Engineer: The target is an antibiotic biosynthesis monooxygenase from Propionibacteriales: MEGHGIVLFVSFTARPGRAQDLQEELLALSEASLREPGCHAYLVHADLEDESRVWLYEHWASEEALHEHDQTAHVAAFVAKLPKLTEAGFDRWETALVRPD
The starting design is a 69-residue minibinder: SKKRERRRRSLKSYTPEMLEIFDVIDKIEKILKENPNLSEEDRKELEKLLEEAQHIAAKLMNEYLDATR

This is the structural model for those sequences.
Amino acid sequence: MEGHGIVLFVSFTARPGRAQDLQEELLALSEASLREPGCHAYLVHADLEDESRVWLYEHWASEEALHEHDQTAHVAAFVAKLPKLTEAGFDRWETALVRPD
Amino acid sequence: SKKRERRRRSLKSYTPEMLEIFDVIDKIEKILKENPNLSEEDRKELEKLLEEAQHIAAKLMNEYLDATR
């Protein structure tokens, strides 16, 4: 899986009435993150059945790229808003693409 | 630390340290919002403290997710 980087699937559950605010903040985070050299994708998805649920798909070129992302001011600004947007943060899965042989 | 053993995990709850720094952030943001007539010097100092607190919150979260720190 080396050479394909790291893919993250993230799930947030917004506080009641805050799903739109969470989406807007994640979109701002996405815009900034996509300007990072190591960011291949940063996509915000609304769950089609649970209006409080917002999904995030991230694709980073490497562990180092993801580490650099975690150090950015735009991530810090988003983290500062999390307790207003969600009660418990998020669920997060790190994956690697399984390639067809 | 162990390189591949410590994949980043979910944030399941805010730790006491995170809650403390979030309270600091809230207080600074409230002062900035409610006092539009602050001197430029006071505003810059508060904005610097806010940025520092945001960095601390991010660091605490990254340490939690890393689990090996």
How does it sit?

Analyst: A short binder strand pairs with the target strand running from F90 to E94, while two binder helices cover the target's helical surface around A76, V79 and A80. Every structure and binding effect here is computed, not measured.

Engineer: I'd welcome your opinion on whether L11Y pushes the binder's affinity up or down.

Analyst: Down, in the prediction. Binder L11 pairs its backbone with target F90 and rests against G89 and F90. Tyrosine keeps the F90 contacts but loses G89, and binder S10 loses its hydrogen bond to the target's R92 backbone. The bulky ring may disturb the strand.

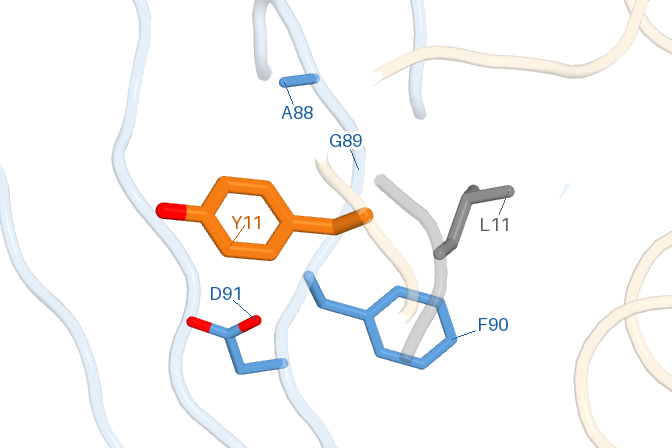
L11Y beside target G89 and F90, with the old side chain gray, the new one orange and target residues blue. The close-ups each come from a single predicted structure, whose polar contacts are dashed; the description keeps to bonds found in a majority of the models.

Engineer: So if I introduce R7Q, does binding go down?

Analyst: No, predicted binding holds about steady. The binder's loop arginine forms a salt bridge with target E94, which neutral glutamine only grazes. That bridge seems dispensable here, but the starting design remains the current lead.

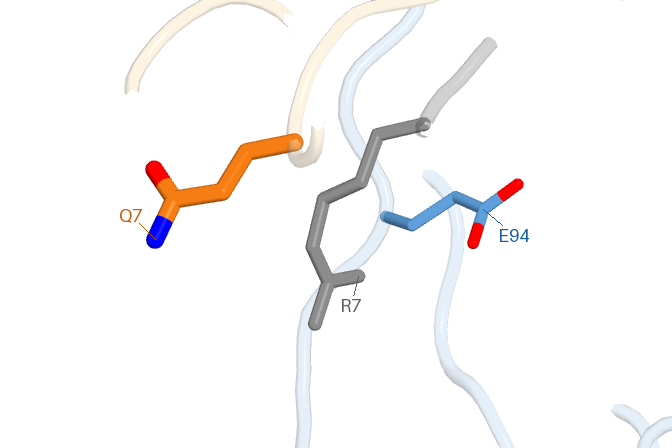
R7Q near target E94, with the old binder overlaid on the new pose.

Engineer: Would Y14L be preferred over the current lead?

Analyst: No, the lead is predicted to bind far better. Binder Y14 lies against target P83 and the T86 to G89 loop, hydrogen bonding to T86 and nearby backbone. Leucine yields no reliable pose, perhaps because it lacks both the ring's reach and its hydroxyl.

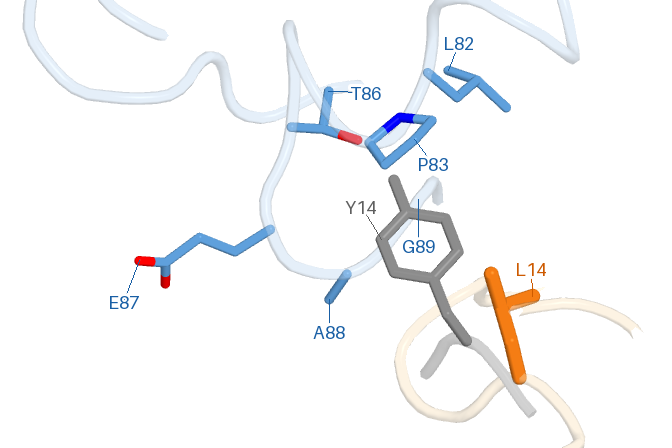
Y14L on the earlier pose, beside target L82, P83 and T86 to G89.

Engineer: Do R4L, R8E and A57N together push affinity up or down?

Analyst: Far down, as modelled, with no dependable pose. Binder R4 has no lasting contact, R8 brushes target R92 and E94, and A57 brushes V79. Such faint contacts don't explain the drop.

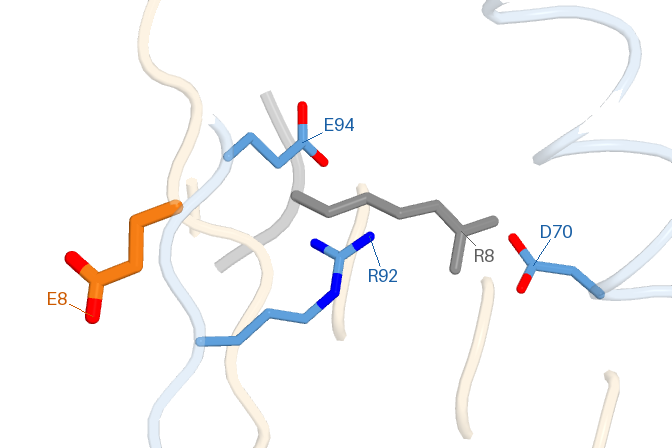
R8E on the earlier pose, near target D70, R92 and E94.

Engineer: If I introduce E29F, does binding go down?

Analyst: Yes, predicted binding drops sharply, and the placement becomes uncertain. E29, on the binder's first helix, forms a salt bridge with target K84. Phenylalanine cannot supply that charge, which suggests an acid suits this spot.

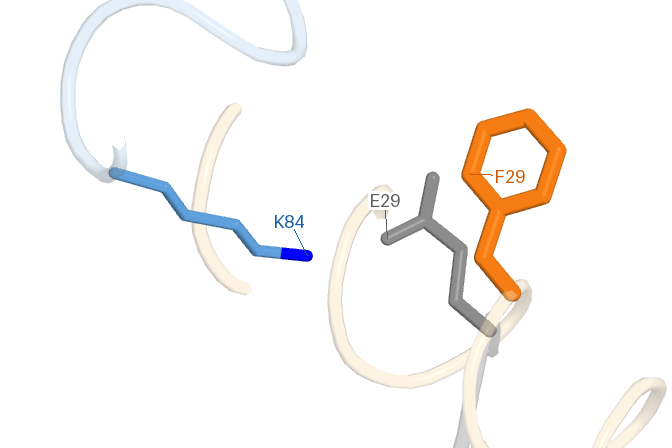
E29F on the earlier pose, near target K84.

Engineer: Would a design with R7Y, S10D and I25W be preferred?

Analyst: No, the current lead is expected to bind far better, and this design finds no convincing pose. In the lead, binder R7 pairs with target E94, S10 touches D91, and I25 touches A80. Aspartate might repel D91, or tryptophan crowd A80, but neither is tested alone.

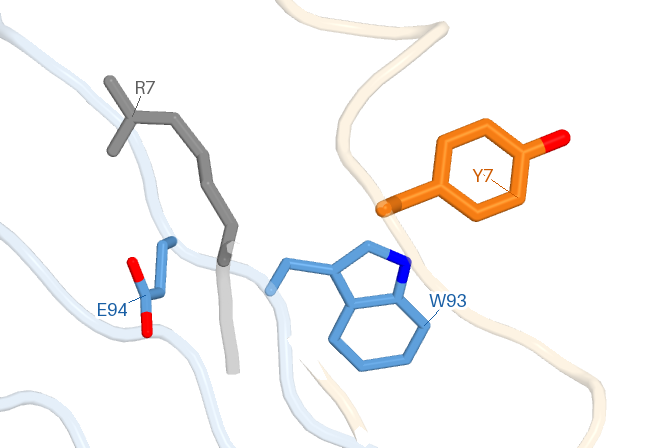
R7Y on the earlier pose, beside target W93 and E94.

Engineer: I'd welcome your view on whether H55M moves affinity up or down.

Analyst: Up, by prediction. Histidine on the binder's second helix hardly reaches target A76, whereas methionine packs against it. A flexible, nonpolar chain plausibly covers that methyl group better. Binder Y14 loses its packing against target G89, but this design becomes the current lead.

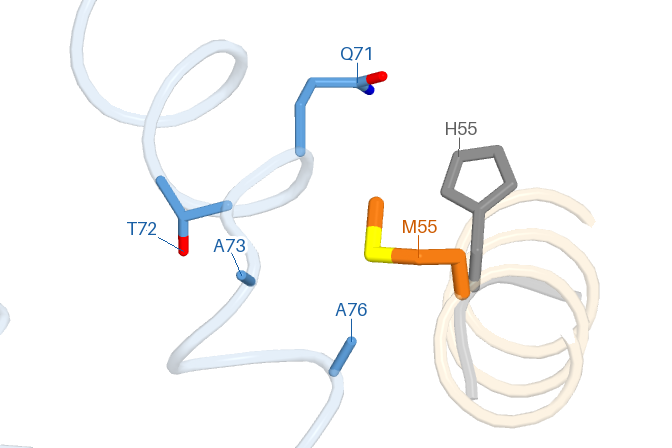
H55M beside target Q71, T72, A73 and A76.

Engineer: So if I add F22W, E29L, A57E and A58Y, does binding go down?

Analyst: Yes, the computed drop is large, leaving no trustworthy pose. Binder F22 covers target V79, A80 and P83, A58 meets A76, and A57 skims V79. All three grow, while E29L removes a charge partner for target K84. Crowding or lost attraction could each contribute.

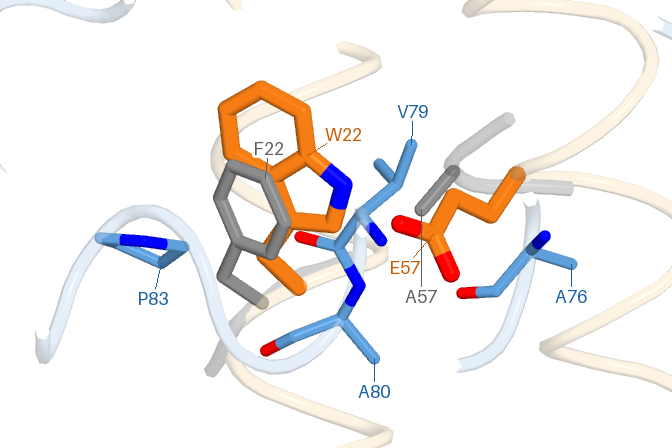
F22W and A57E on the earlier pose, near target A76, V79, A80 and P83.

Engineer: Would R8L, K12E, Y14A and D26E together beat the current lead?

Analyst: No, the lead is predicted to bind far better, and their pose is uncertain. Alanine strips away binder Y14's ring, and K12E turns a salt bridge partner of target D91 into a like charge. Binder D26's bridge to K84 and R8's faint contact with R92 are also at stake, so no single cause emerges.

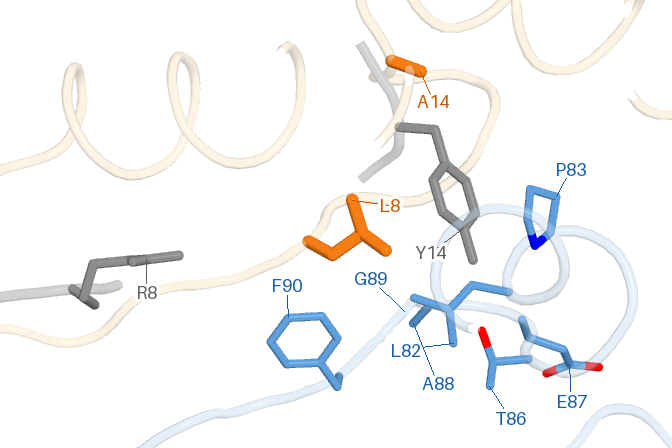
Y14A and R8L, with target L82, P83 and T86 to F90.

Engineer: Which way do S10M, Y14F, F22E and Q54K push affinity?

Analyst: Far down, in the model, without a settled pose. Binder Y14 loses its hydroxyl, and charges replace F22 and Q54, which lie on the nonpolar patch around target A80. Burying charge there is probably costly. S10, against target D91, changes too, so the hydroxyl's own worth stays unknown.

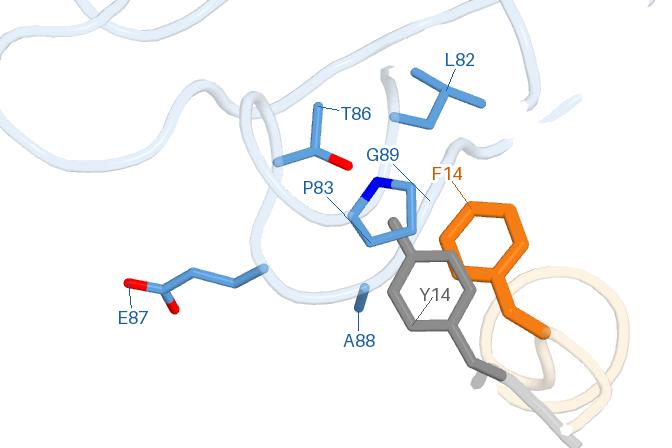
Y14F beside target L82, P83 and T86 to G89.

Engineer: If I introduce R7A, L11M and F22L, does binding go down?

Analyst: Yes, predicted binding falls steeply, with no credible pose. Alanine cannot bridge to target E94, methionine alters the strand residue against F90, and leucine offers less surface to V79, A80 and P83. Since R7Q makes little difference, the lost bridge alone seems an unlikely explanation.

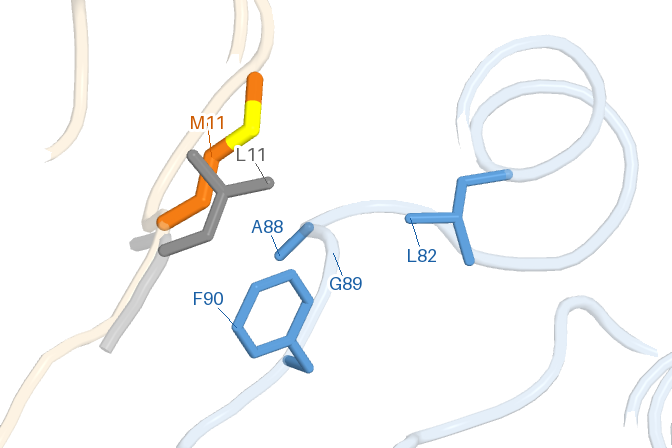
L11M beside target L82, A88, G89 and F90.

Engineer: Would R8H, L11I, L19E and A58L be preferred over the current lead?

Analyst: Yes, this design is predicted to bind better and becomes the current lead. Binder L58 reaches target D70, Q71, V75 and A76, where alanine meets only A76. H8 hydrogen bonds to target D91 and packs against W93, where arginine only brushes R92. I11 keeps the F90 pairing, and position 19 stays out of contact. Binder Y14 loses hydrogen bonds to target L82 and T86. The added packing may outweigh that, though no replacement is isolated.

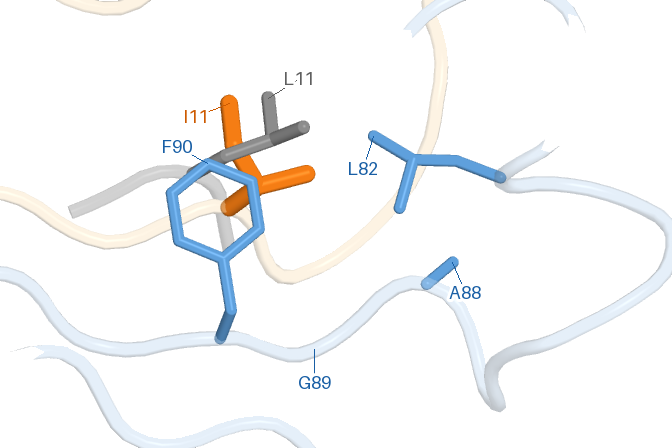
L11I beside target L82, A88, G89 and F90.

Engineer: I'd welcome your opinion on whether K12Q pushes affinity up or down.

Analyst: Neither direction, the prediction suggests. In the current lead, this binder loop lysine no longer bridges to target D91 and only grazes A88. Glutamine lightly touches A88, F90 and D91, so little changes and the lead stays.

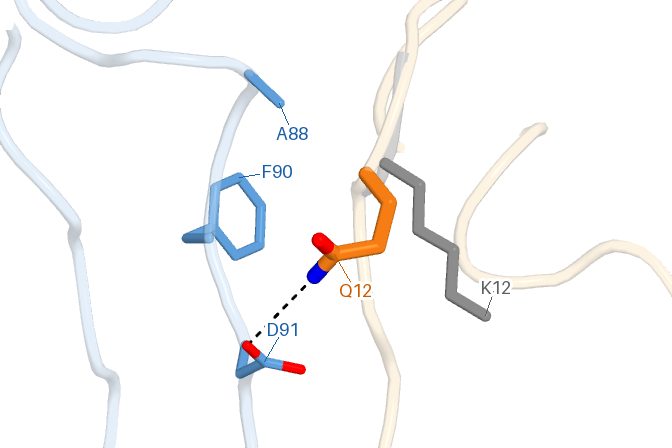
K12Q near target A88, F90 and D91.

Engineer: So if I introduce R7K, F22W and A57P, does binding go down?

Analyst: Yes, modelled binding drops a long way. Binder R7 now bridges to target E63 and E94, and lysine loses both bridges while keeping the backbone pairing. W22 gains hydrogen bonds to the target's V79 and A80 backbone but stops packing against V79. P57 still only skims V79, yet proline lacks the amide hydrogen a helix needs and may destabilize the binder.

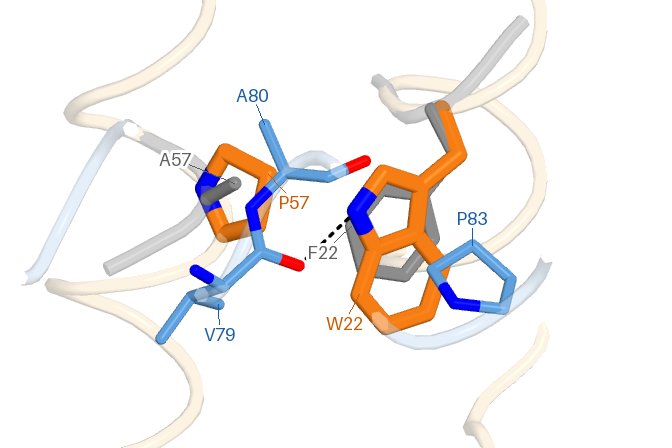
F22W and A57P beside target V79, A80 and P83.

Engineer: Would R9W, S10D, E29R and L65P be preferred together?

Analyst: No, the current lead is expected to bind far better, and no reliable pose appears. Binder R9 pairs its backbone with target R92, and L65 rests on F90. Proline could disrupt that helix, while D10 near target D91 and R29 near K84 would bring like charges together. The effects can't be separated.

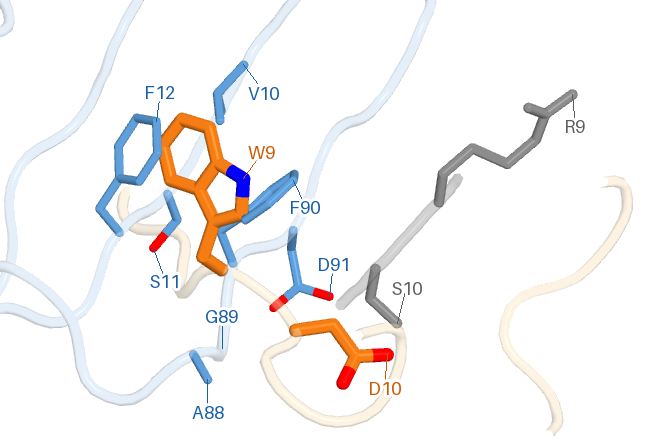
R9W and S10D on the earlier pose, near target V10 to F12 and A88 to D91.

Engineer: Do R4E, M61F and Y64Q send affinity up or down?

Analyst: Up, as predicted, making this the current lead. In the preceding lead, binder M61 touches target V79 and F90. Phenylalanine also reaches L82, although binder I11 stops packing against F90. Positions 4 and 64 make no lasting contact before or after. Fuller filling of this hydrophobic patch is a plausible cause, but M61F is not tested alone.

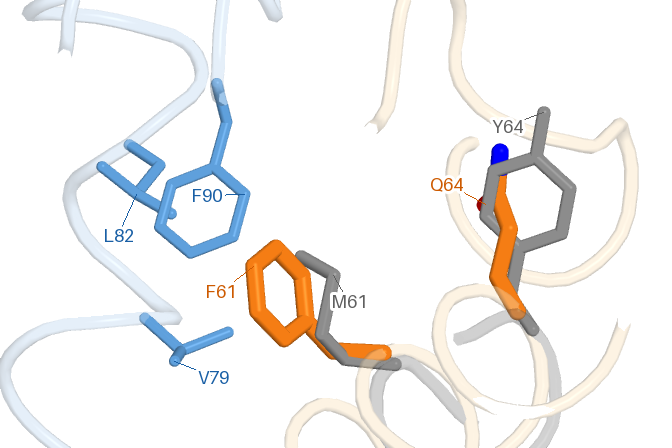
M61F and Y64Q, with target V79, L82 and F90.

Engineer: Which design is best overall?

Analyst: That last one, which has a confidently modelled interface and is predicted to bind far better than the start. It carries R4E, R8H, L11I, L19E, H55M, A58L, M61F and Y64Q: SKKEERRHRSIKSYTPEMEEIFDVIDKIEKILKENPNLSEEDRKELEKLLEEAQMIALKLFNEQLDATR

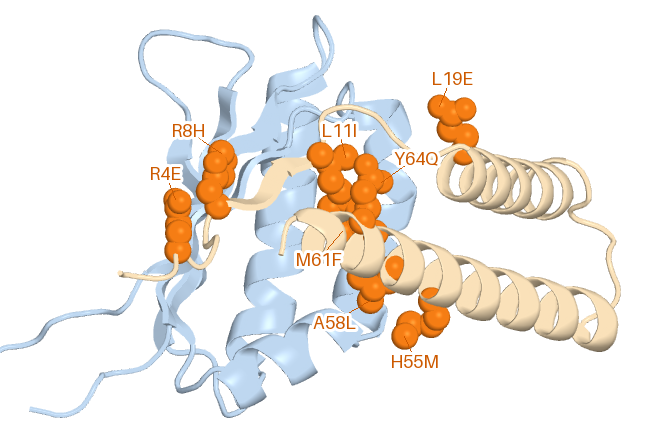
The final complex, with the target pale blue, the binder pale orange and side chains differing from the start as orange spheres.

Engineer: What does this target want from a binder?

Analyst: The predictions favor a strand whose positions 7, 9 and 11 pair through their backbones with target E94, R92 and F90, with H8 against D91 and W93. They also favor nonpolar cover from the helices: binder F22 and I25 around target A80, L58 on V75 and A76, and F61 and L65 on F90. Methionine is preferred to histidine at 55. Binder Y14 is best kept beside the target loop, with acids at 26 and 29 facing K84.

Glutamine is tolerated at 7 and 12 in the designs where it is tried. The predictions argue against tyrosine at 11, leucine at 14 and phenylalanine at 29. On evidence from combined replacements only, they also discourage changing F22, placing aspartate at 10 and putting proline in the second helix.